# Mutating a minibinder against a dioxygenase ferredoxin

The surface this binder covers is part strand and part loop. The strands display valine and isoleucine among charged side chains, while the loops expose the rings of tryptophan, phenylalanine, histidine and proline. It belongs to the ferredoxin component of the naphthalene 1,2-dioxygenase/salicylate 5-hydroxylase systems, from Archaea.

Target sequence: MTKFLVDKAVNIPEGKLKNITAAGKEIVIANVKGEYYAINNICTHAGAELHEGVLEGKELICPWHGAKWDVQTGDLIWFPQKLKNQQSYNVLIEGDNVFVEI

Starting binder, 94 residues: MKKKERKKFKKDADRMFRNFLKVLRMKKEPITLEKVERFFDEALGHVLGKKQPKLFREFKKELKREWRKVEHASREEQIRAIIRLHKELMKKVR

Backbone model:
Amino acid sequence: MTKFLVDKAVNIPEGKLKNITAAGKEIVIANVKGEYYAINNICTHAGAELHEGVLEGKELICPWHGAKWDVQTGDLIWFPQKLKNQQSYNVLIEGDNVFVEI
Amino acid sequence: MKKKERKKFKKDADRMFRNFLKVLRMKKEPITLEKVERFFDEALGHVLGKKQPKLFREFKKELKREWRKVEHASREEQIRAIIRLHKELMKKVR
């Protein structure tokens, strides 16, 4: 696994989302009360960019159709039909920097 | 559609809609007809387009008409119009 720089931690305040593209994958990083989580940024339903949605606690609401995703696990919390889970990734904090492992 | 099927559809439609409203209220980007049409087409169109196609075609025409009335209005007025449209559609689903 390789780590990729996301941003300085101060640039991703509590309740905020940051997206990056690394290793050919689009990833959204969420700061939930000082804990950083990362999942695939592309909603498995229809391809919406999840970083454009709304973060409520650990629940990320897809901006198009309101699917809810757990940012910690990538698991589907709610949608009327089954969806493939979002891929989750480990996040590392080193000094002032946030990294994602791919 | 059967009574049980209709109740589940309406419950799920309302929940998708409430989540969509959260997005509209939390984001600052302009609400466009394209965003609103996409929601209804993709959230409801697969079921209503097959089960009640005339109802859904009429709804889409009404959506465009009502949107023209509020397209330059405040965000709050736009959201109220979208809520009215959703509620009226749900009343008509059989």

The binder's first helix makes most of the starting contacts. Its Asp12, Arg15 and Met16 lie against target Trp78, Phe79 and Pro80, while its Asn19, Lys22, Val23 and Met26 cover the region around target Val54 and Ile61. From the second helix, binder Arg38 and Glu42 reach target Trp64 and His65. All mutations are in the binder. Every structure and effect here comes from computer prediction, with nothing measured in a laboratory.

Variant 1. Lys22Tyr + Arg38Tyr is predicted to impair binding severely. Binder Lys22 originally rests on target Ile61 and forms a salt bridge with target Glu56, while binder Arg38 lies against target Trp64. Tyrosine cannot supply the positive charge for that bridge, which may contribute. The variant cannot be placed reliably on the target, so its new contacts are unknown.

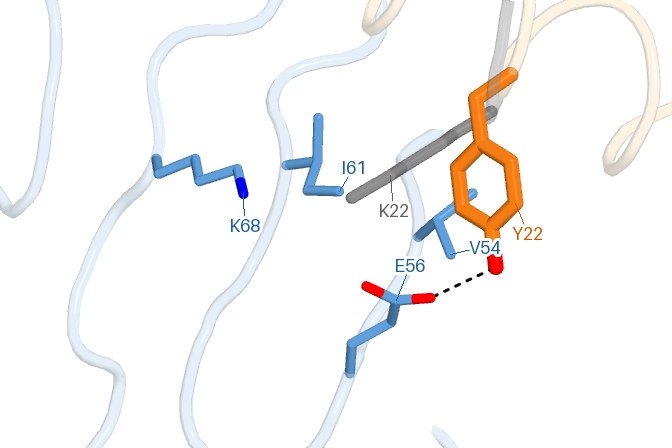
Lys22Tyr beside target Val54, Glu56, Ile61 and Lys68, with the old side chain gray, the new one orange and target residues blue. In every panel, a dashed line is a polar contact in that particular model; some don't hold up in repeat predictions, and the text doesn't count them.

Variant 2. With Arg15Lys + Lys27Ile, computed binding goes down. Binder Arg15 leans on target Trp78, and binder Lys27, in the loop after the first helix, grazes target His51 through Val54. Lysine keeps arginine's charge but lacks its flat guanidinium group, while isoleucine removes a charge. With no dependable model of the complex, either could be responsible.

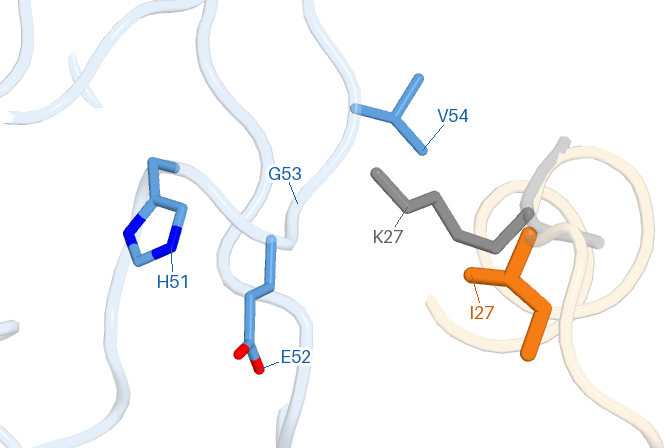
Lys27Ile near target His51, Glu52, Gly53 and Val54.

Variant 3. The predicted effect of Lys8Leu + Arg15His + Phe39Thr is negative. Binder Lys8, in the first helix, has no lasting target contact, and binder Phe39, in the second, only brushes target Trp64 and His65. Histidine may cover target Trp78 less well than arginine does, but the variant's placement is too uncertain to tell.

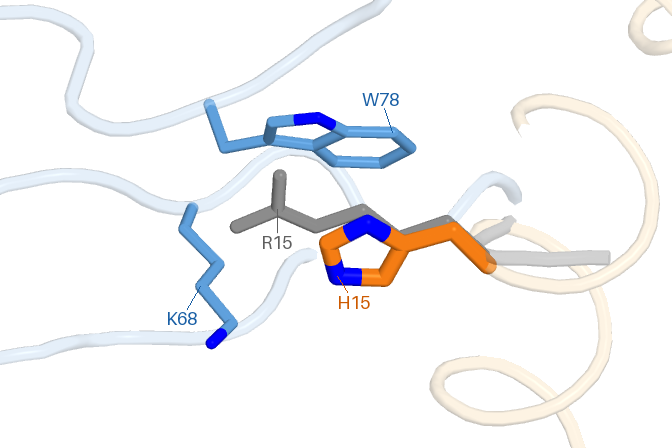
Arg15His with target Lys68 and Trp78.

Variant 4. Arg15Met + Met16Tyr sends computed binding sharply down. Both original residues touch target Trp78, and binder Met16 also fits against target Phe79 and Pro80. A flexible methionine can adapt to such a cluster of rings where a stiff tyrosine perhaps cannot, although no trustworthy arrangement emerges to confirm this.

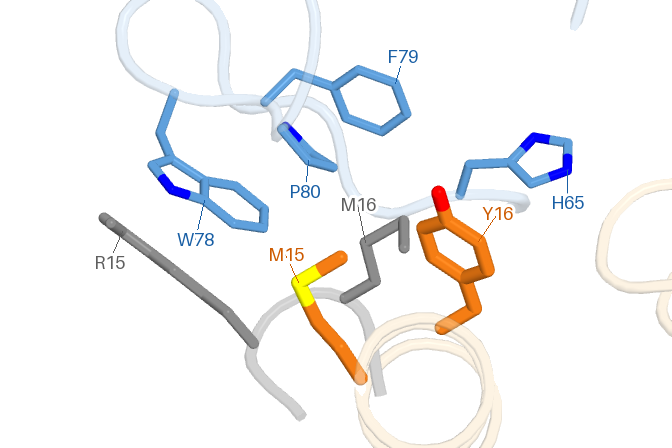
Arg15Met + Met16Tyr beside target His65, Trp78, Phe79 and Pro80.

Variant 5. Asn19His + Arg38Ala is predicted to impair binding. Binder Asn19 sits against target Ile61 and hydrogen-bonds to the backbone of target Gly66, a geometry that a bulkier ring may not reproduce. Alanine removes most of the side chain that meets target Trp64. Where the mutated binder sits is unresolved.

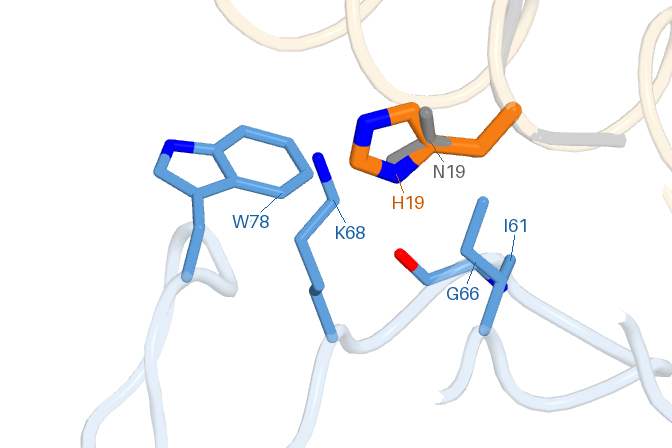
Asn19His among target Ile61, Gly66, Lys68 and Trp78.

Variant 6. For Arg15Tyr + Met26Leu + Arg38Tyr, the predicted effect is strongly negative. Binder Met26 originally touches target Val54, and each arginine meets a target tryptophan. Positive side chains can interact favorably with aromatic faces, so losing both arginines is a plausible cost, though the new contacts cannot be established.

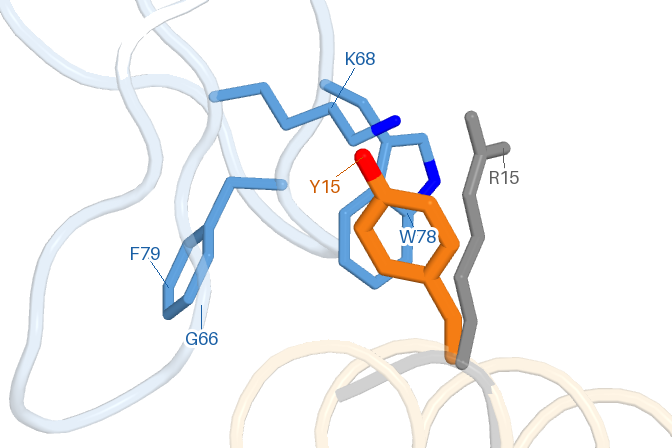
Arg15Tyr, overlaid on the earlier design's pose, with target Gly66, Lys68, Trp78 and Phe79.

Variant 7. With Lys22Arg + Lys27Arg + Ala43His, computed binding goes far down. Both lysine replacements preserve charge, including the one facing target Glu56, so shape may be the issue. Binder Ala43, in the second helix, just reaches target His65, and a histidine there could cause crowding. No reliable complex is available to check either idea.

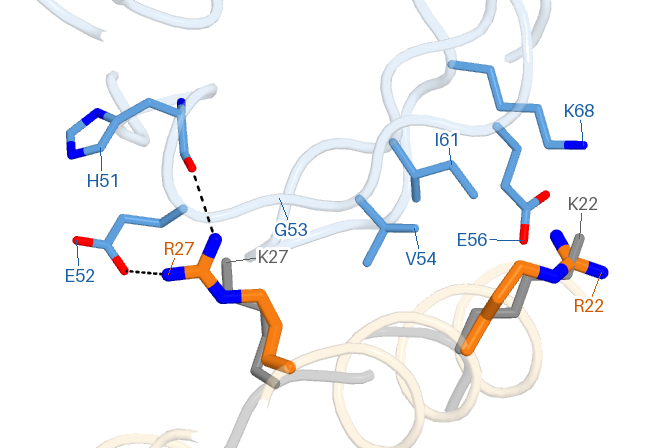
Lys22Arg + Lys27Arg near target Glu52, Val54, Glu56, Ile61 and Lys68.

Variant 8. Glu42Phe + His46Trp is predicted to improve binding greatly. In the second helix, binder Glu42 hydrogen-bonds to target His65; phenylalanine gives up that bond and nestles against target His45, His65 and Phe79. Binder His46 has no steady partner, whereas tryptophan reaches target Pro80 and Gln81. Binder Arg38 also gains a backbone hydrogen bond with target His65. The large aromatic side chains probably cover these ring-rich loops better, though their separate contributions are unknown. Both are carried forward in the best design so far.

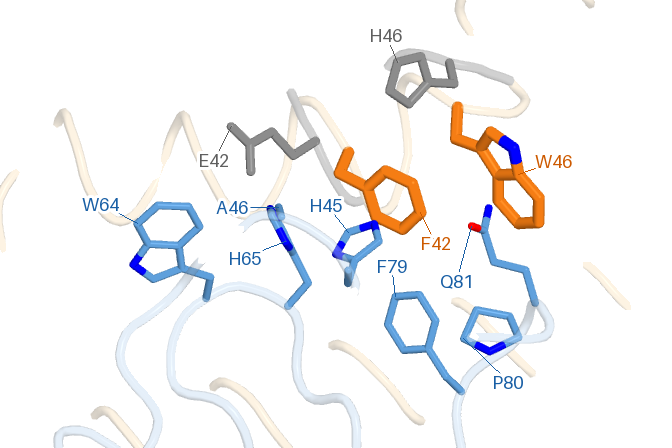
Glu42Phe + His46Trp with target His45, His65, Phe79, Pro80 and Gln81.

Variant 9. Val23Met + Arg38Gly has a large negative predicted effect relative to that new design. Compact binder Val23 fits against target Val54 and Pro63, where methionine may be too long. Glycine leaves no side chain for target Trp64 and tends to destabilize helices. Both explanations are tentative, as the binder finds no well-defined position.

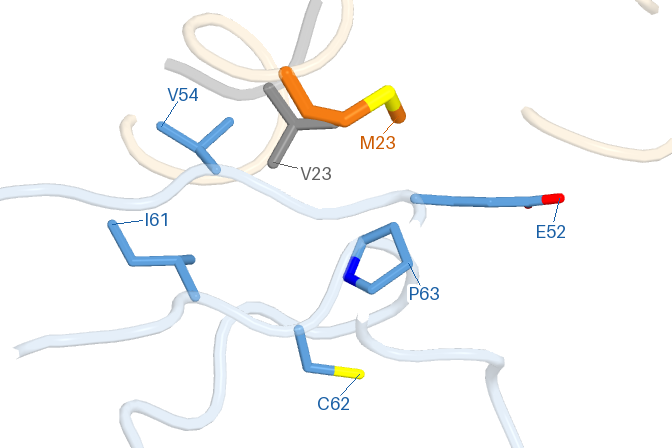
Val23Met beside target Val54, Ile61, Cys62 and Pro63.

Variant 10. Asp12Glu + Arg15Asp brings computed binding down. The new residues still touch target Pro80 and Trp78, respectively. Elsewhere, binder Lys27 gains target Val54, while binder Trp46 loses target Pro80. The like-charge pairing of binder Arg15 with target Lys68 disappears, but any benefit seems to be outweighed, perhaps by the reduced tryptophan contact.

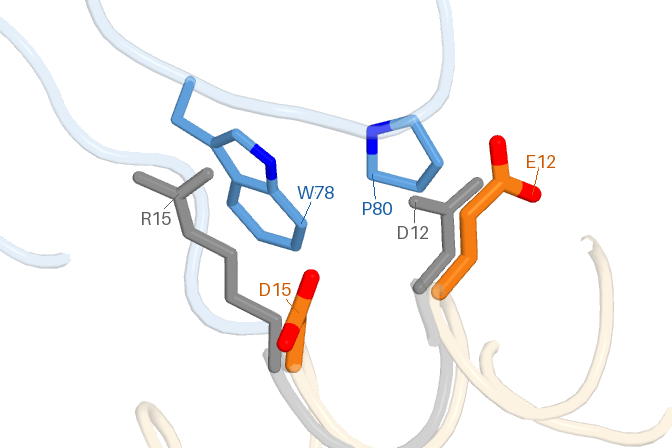
Asp12Glu + Arg15Asp with target Trp78 and Pro80.

Variant 11. Asp12Phe + Lys27Glu is predicted to impair binding heavily. In the best design so far, binder Lys27 lies against target Glu52 and hydrogen-bonds to the backbone of target Gly53, so a glutamate there could be repelled. Phenylalanine adds bulk where binder Asp12 meets target Pro80. The resulting interface is too uncertain to read.

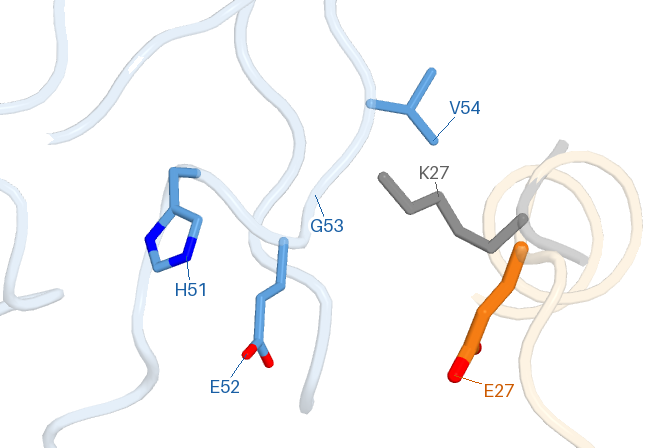
Lys27Glu, superimposed on the earlier design's pose, near target His51, Glu52, Gly53 and Val54.

Variant 12. The predicted effect of Lys27Tyr + Phe39His + Trp46Glu is strongly negative. All three replace contacting residues: binder Lys27 at target Glu52 and Gly53, binder Phe39 now at target His65, and binder Trp46 at target Pro80 and Gln81. Glutamate is probably a poor substitute for a broad ring over proline, but no credible placement helps apportion the loss.

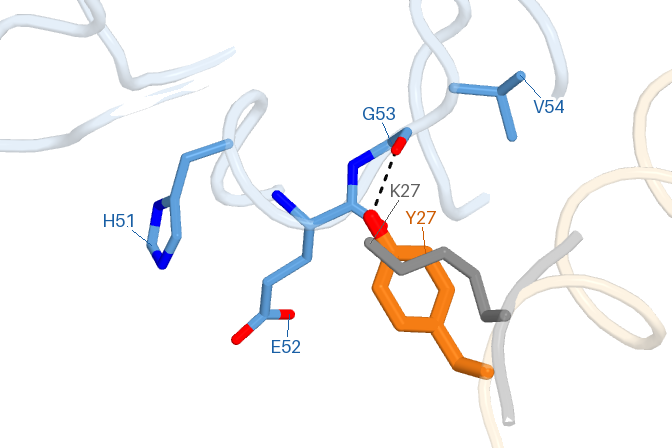
Lys27Tyr alongside target His51, Glu52, Gly53 and Val54.

Variant 13. With Lys28Glu + Glu29Ser + Trp67Phe, computed binding goes up. Binder positions 28 and 29 lie in a loop and position 67 in the third helix, and none has a steady target contact before or after. Nearby binder Lys27 gains contact with target Val54, so the effect may be indirect, through the loop's shape. All three mutations join the best design so far.

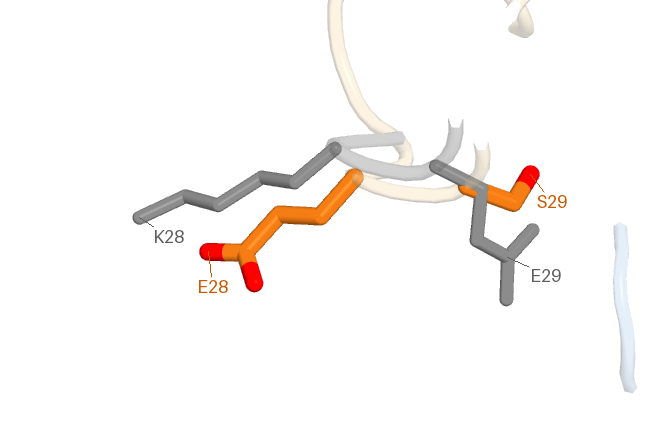
Lys28Glu + Glu29Ser, with no target residue near enough to draw.

Variant 14. Arg38Lys + Phe39Arg + Gln78His drives computed binding steeply down. Binder positions 38 and 39 lose their hold on target His65 and only skim target Trp64. Binder Phe42 trades target His45 and Phe79 for Ala46 and Trp64, and binder Lys27 shifts from target Val54 to Gly53. Binder position 78, in the fourth helix, stays out of the interface, so disruption along the second helix is the likelier cause.

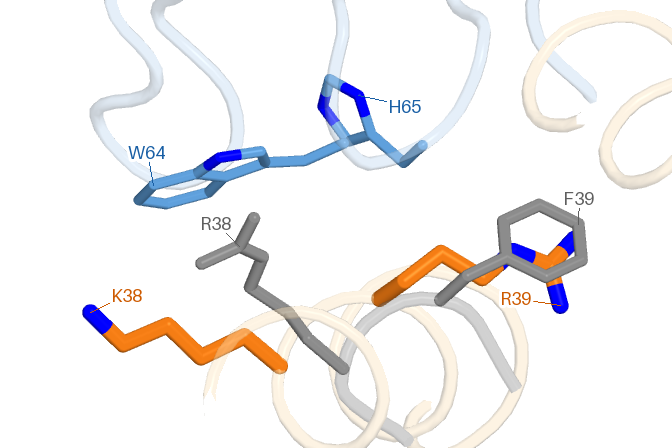
Arg38Lys + Phe39Arg beside target Trp64 and His65.

Variant 15. Arg15Lys + Phe42His is predicted to impair binding greatly. Lysine keeps the contact with target Trp78. Histidine hydrogen-bonds to target His65 but loses phenylalanine's contacts with target His45, Phe79 and Gln81, and binder Trp46 slips off target Pro80. This echoes the original glutamate, suggesting that broad nonpolar coverage is worth more here than a hydrogen bond.

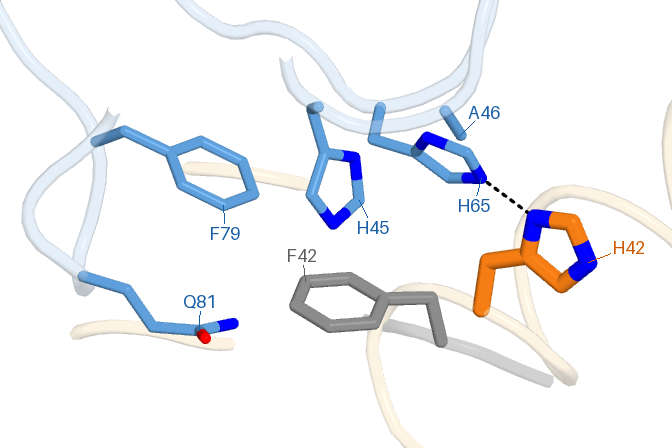
Phe42His among target His45, Ala46, His65, Phe79 and Gln81.

Variant 16. For Met26Gln + Glu76Lys, the predicted effect is positive. Glutamine, similar in length to methionine but polar, still rests on target Val54. Binder position 76, in the fourth helix, reverses its charge without engaging the target. The contacts do not explain the gain. Both mutations are kept in the best design so far.

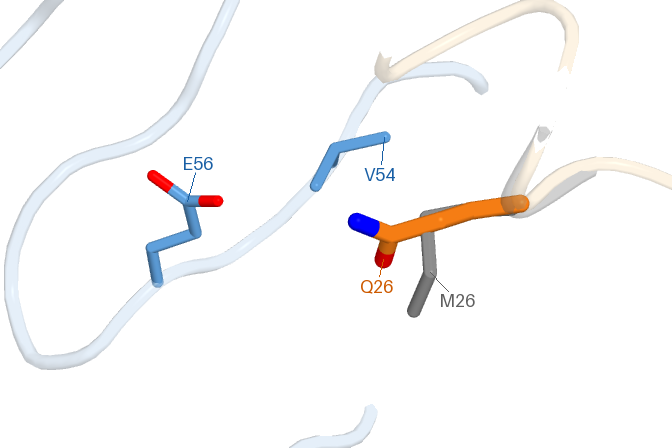
Met26Gln near target Val54 and Glu56.

Variant 17. With Asp12Glu + Phe20Tyr + Arg38Lys, computed binding goes down sharply. Binder position 12 still meets target Pro80, and binder position 20, in the first helix, still only grazes target Pro63 and Trp64. Lysine loses arginine's contact with target Trp64 and the backbone hydrogen bond with target His65, making it the leading suspect, though it is not tested alone.

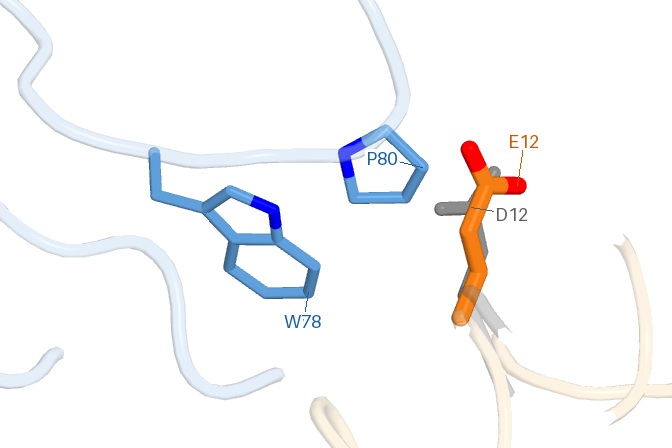
Asp12Glu beside target Trp78 and Pro80.

Variant 18. Arg15Trp + Lys27Asn has a strongly negative predicted effect. Tryptophan may fit awkwardly where arginine lies on target Trp78. Asparagine, shorter than lysine and uncharged, may fail to reach target Glu52 and Gly53. The modelled complex is too doubtful to show either change.

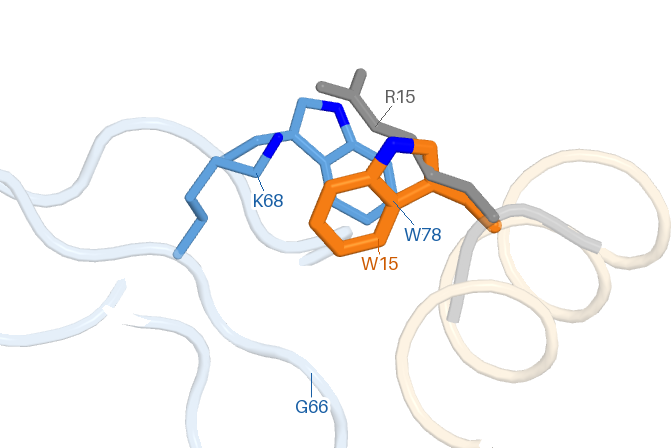
Arg15Trp with target Gly66, Lys68 and Trp78.

Variant 19. Arg15Met + Arg38Leu is predicted to impair binding severely. Methionine maintains the contact with target Trp78. Leucine, however, leaves target Trp64 and merely brushes target His65, without the backbone hydrogen bond. As with lysine at this position, the loss suggests that arginine's reach and flat tip matter.

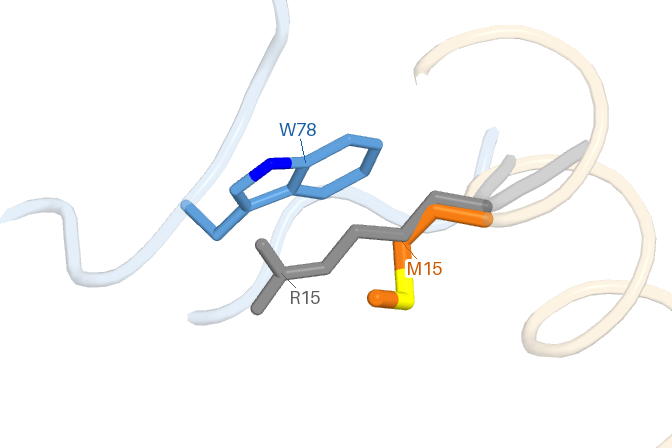
Arg15Met next to target Trp78.

The best design overall is variant 16, which carries Met26Gln + Lys28Glu + Glu29Ser + Glu42Phe + His46Trp + Trp67Phe + Glu76Lys. Its computed binding is far above that of the start, and its interface is predicted with confidence.

Final sequence: MKKKERKKFKKDADRMFRNFLKVLRQKESPITLEKVERFFDFALGWVLGKKQPKLFREFKKELKREFRKVEHASRKEQIRAIIRLHKELMKKVR

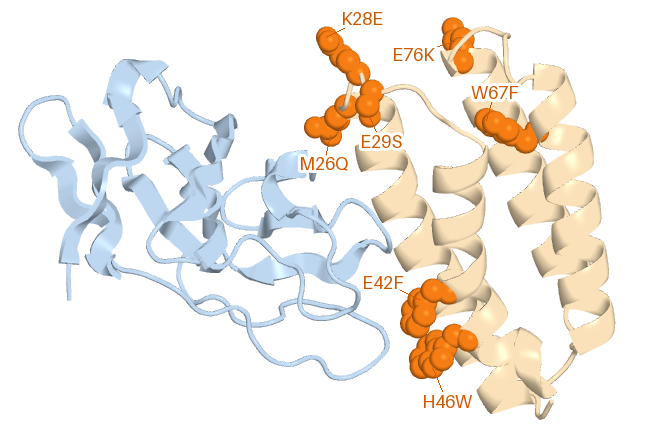
The whole final complex, with the target pale blue, the binder pale orange and side chains that differ from the start as orange spheres.

What does this target want from a binder? Because every variant combines mutations, preferences at single positions are inferences. Most clearly, the predictions favor large aromatic side chains on the second helix: binder Phe42 against target His45, His65, Phe79 and Gln81, and binder Trp46 over target Pro80 and Gln81. Beside them, they favor keeping binder Arg38 on target Trp64 and binder Phe39 on target His65.

Along the first helix and the following loop, the favored binder has Asp12 by target Pro80, long Arg15 and flexible Met16 on target Trp78, and compact Val23 on target Val54 and Pro63, with polar Gln26 accepted alongside. Its Asn19 and Lys27 hydrogen-bond to the target backbone, and its positive Lys22 pairs with target Glu56.

The predictions argue against polar replacements for the binder's aromatics at 39, 42 and 46, and against replacing binder Arg15, Lys27 or Arg38. Every variant that alters one of those three lowers computed binding, even when the charge is preserved.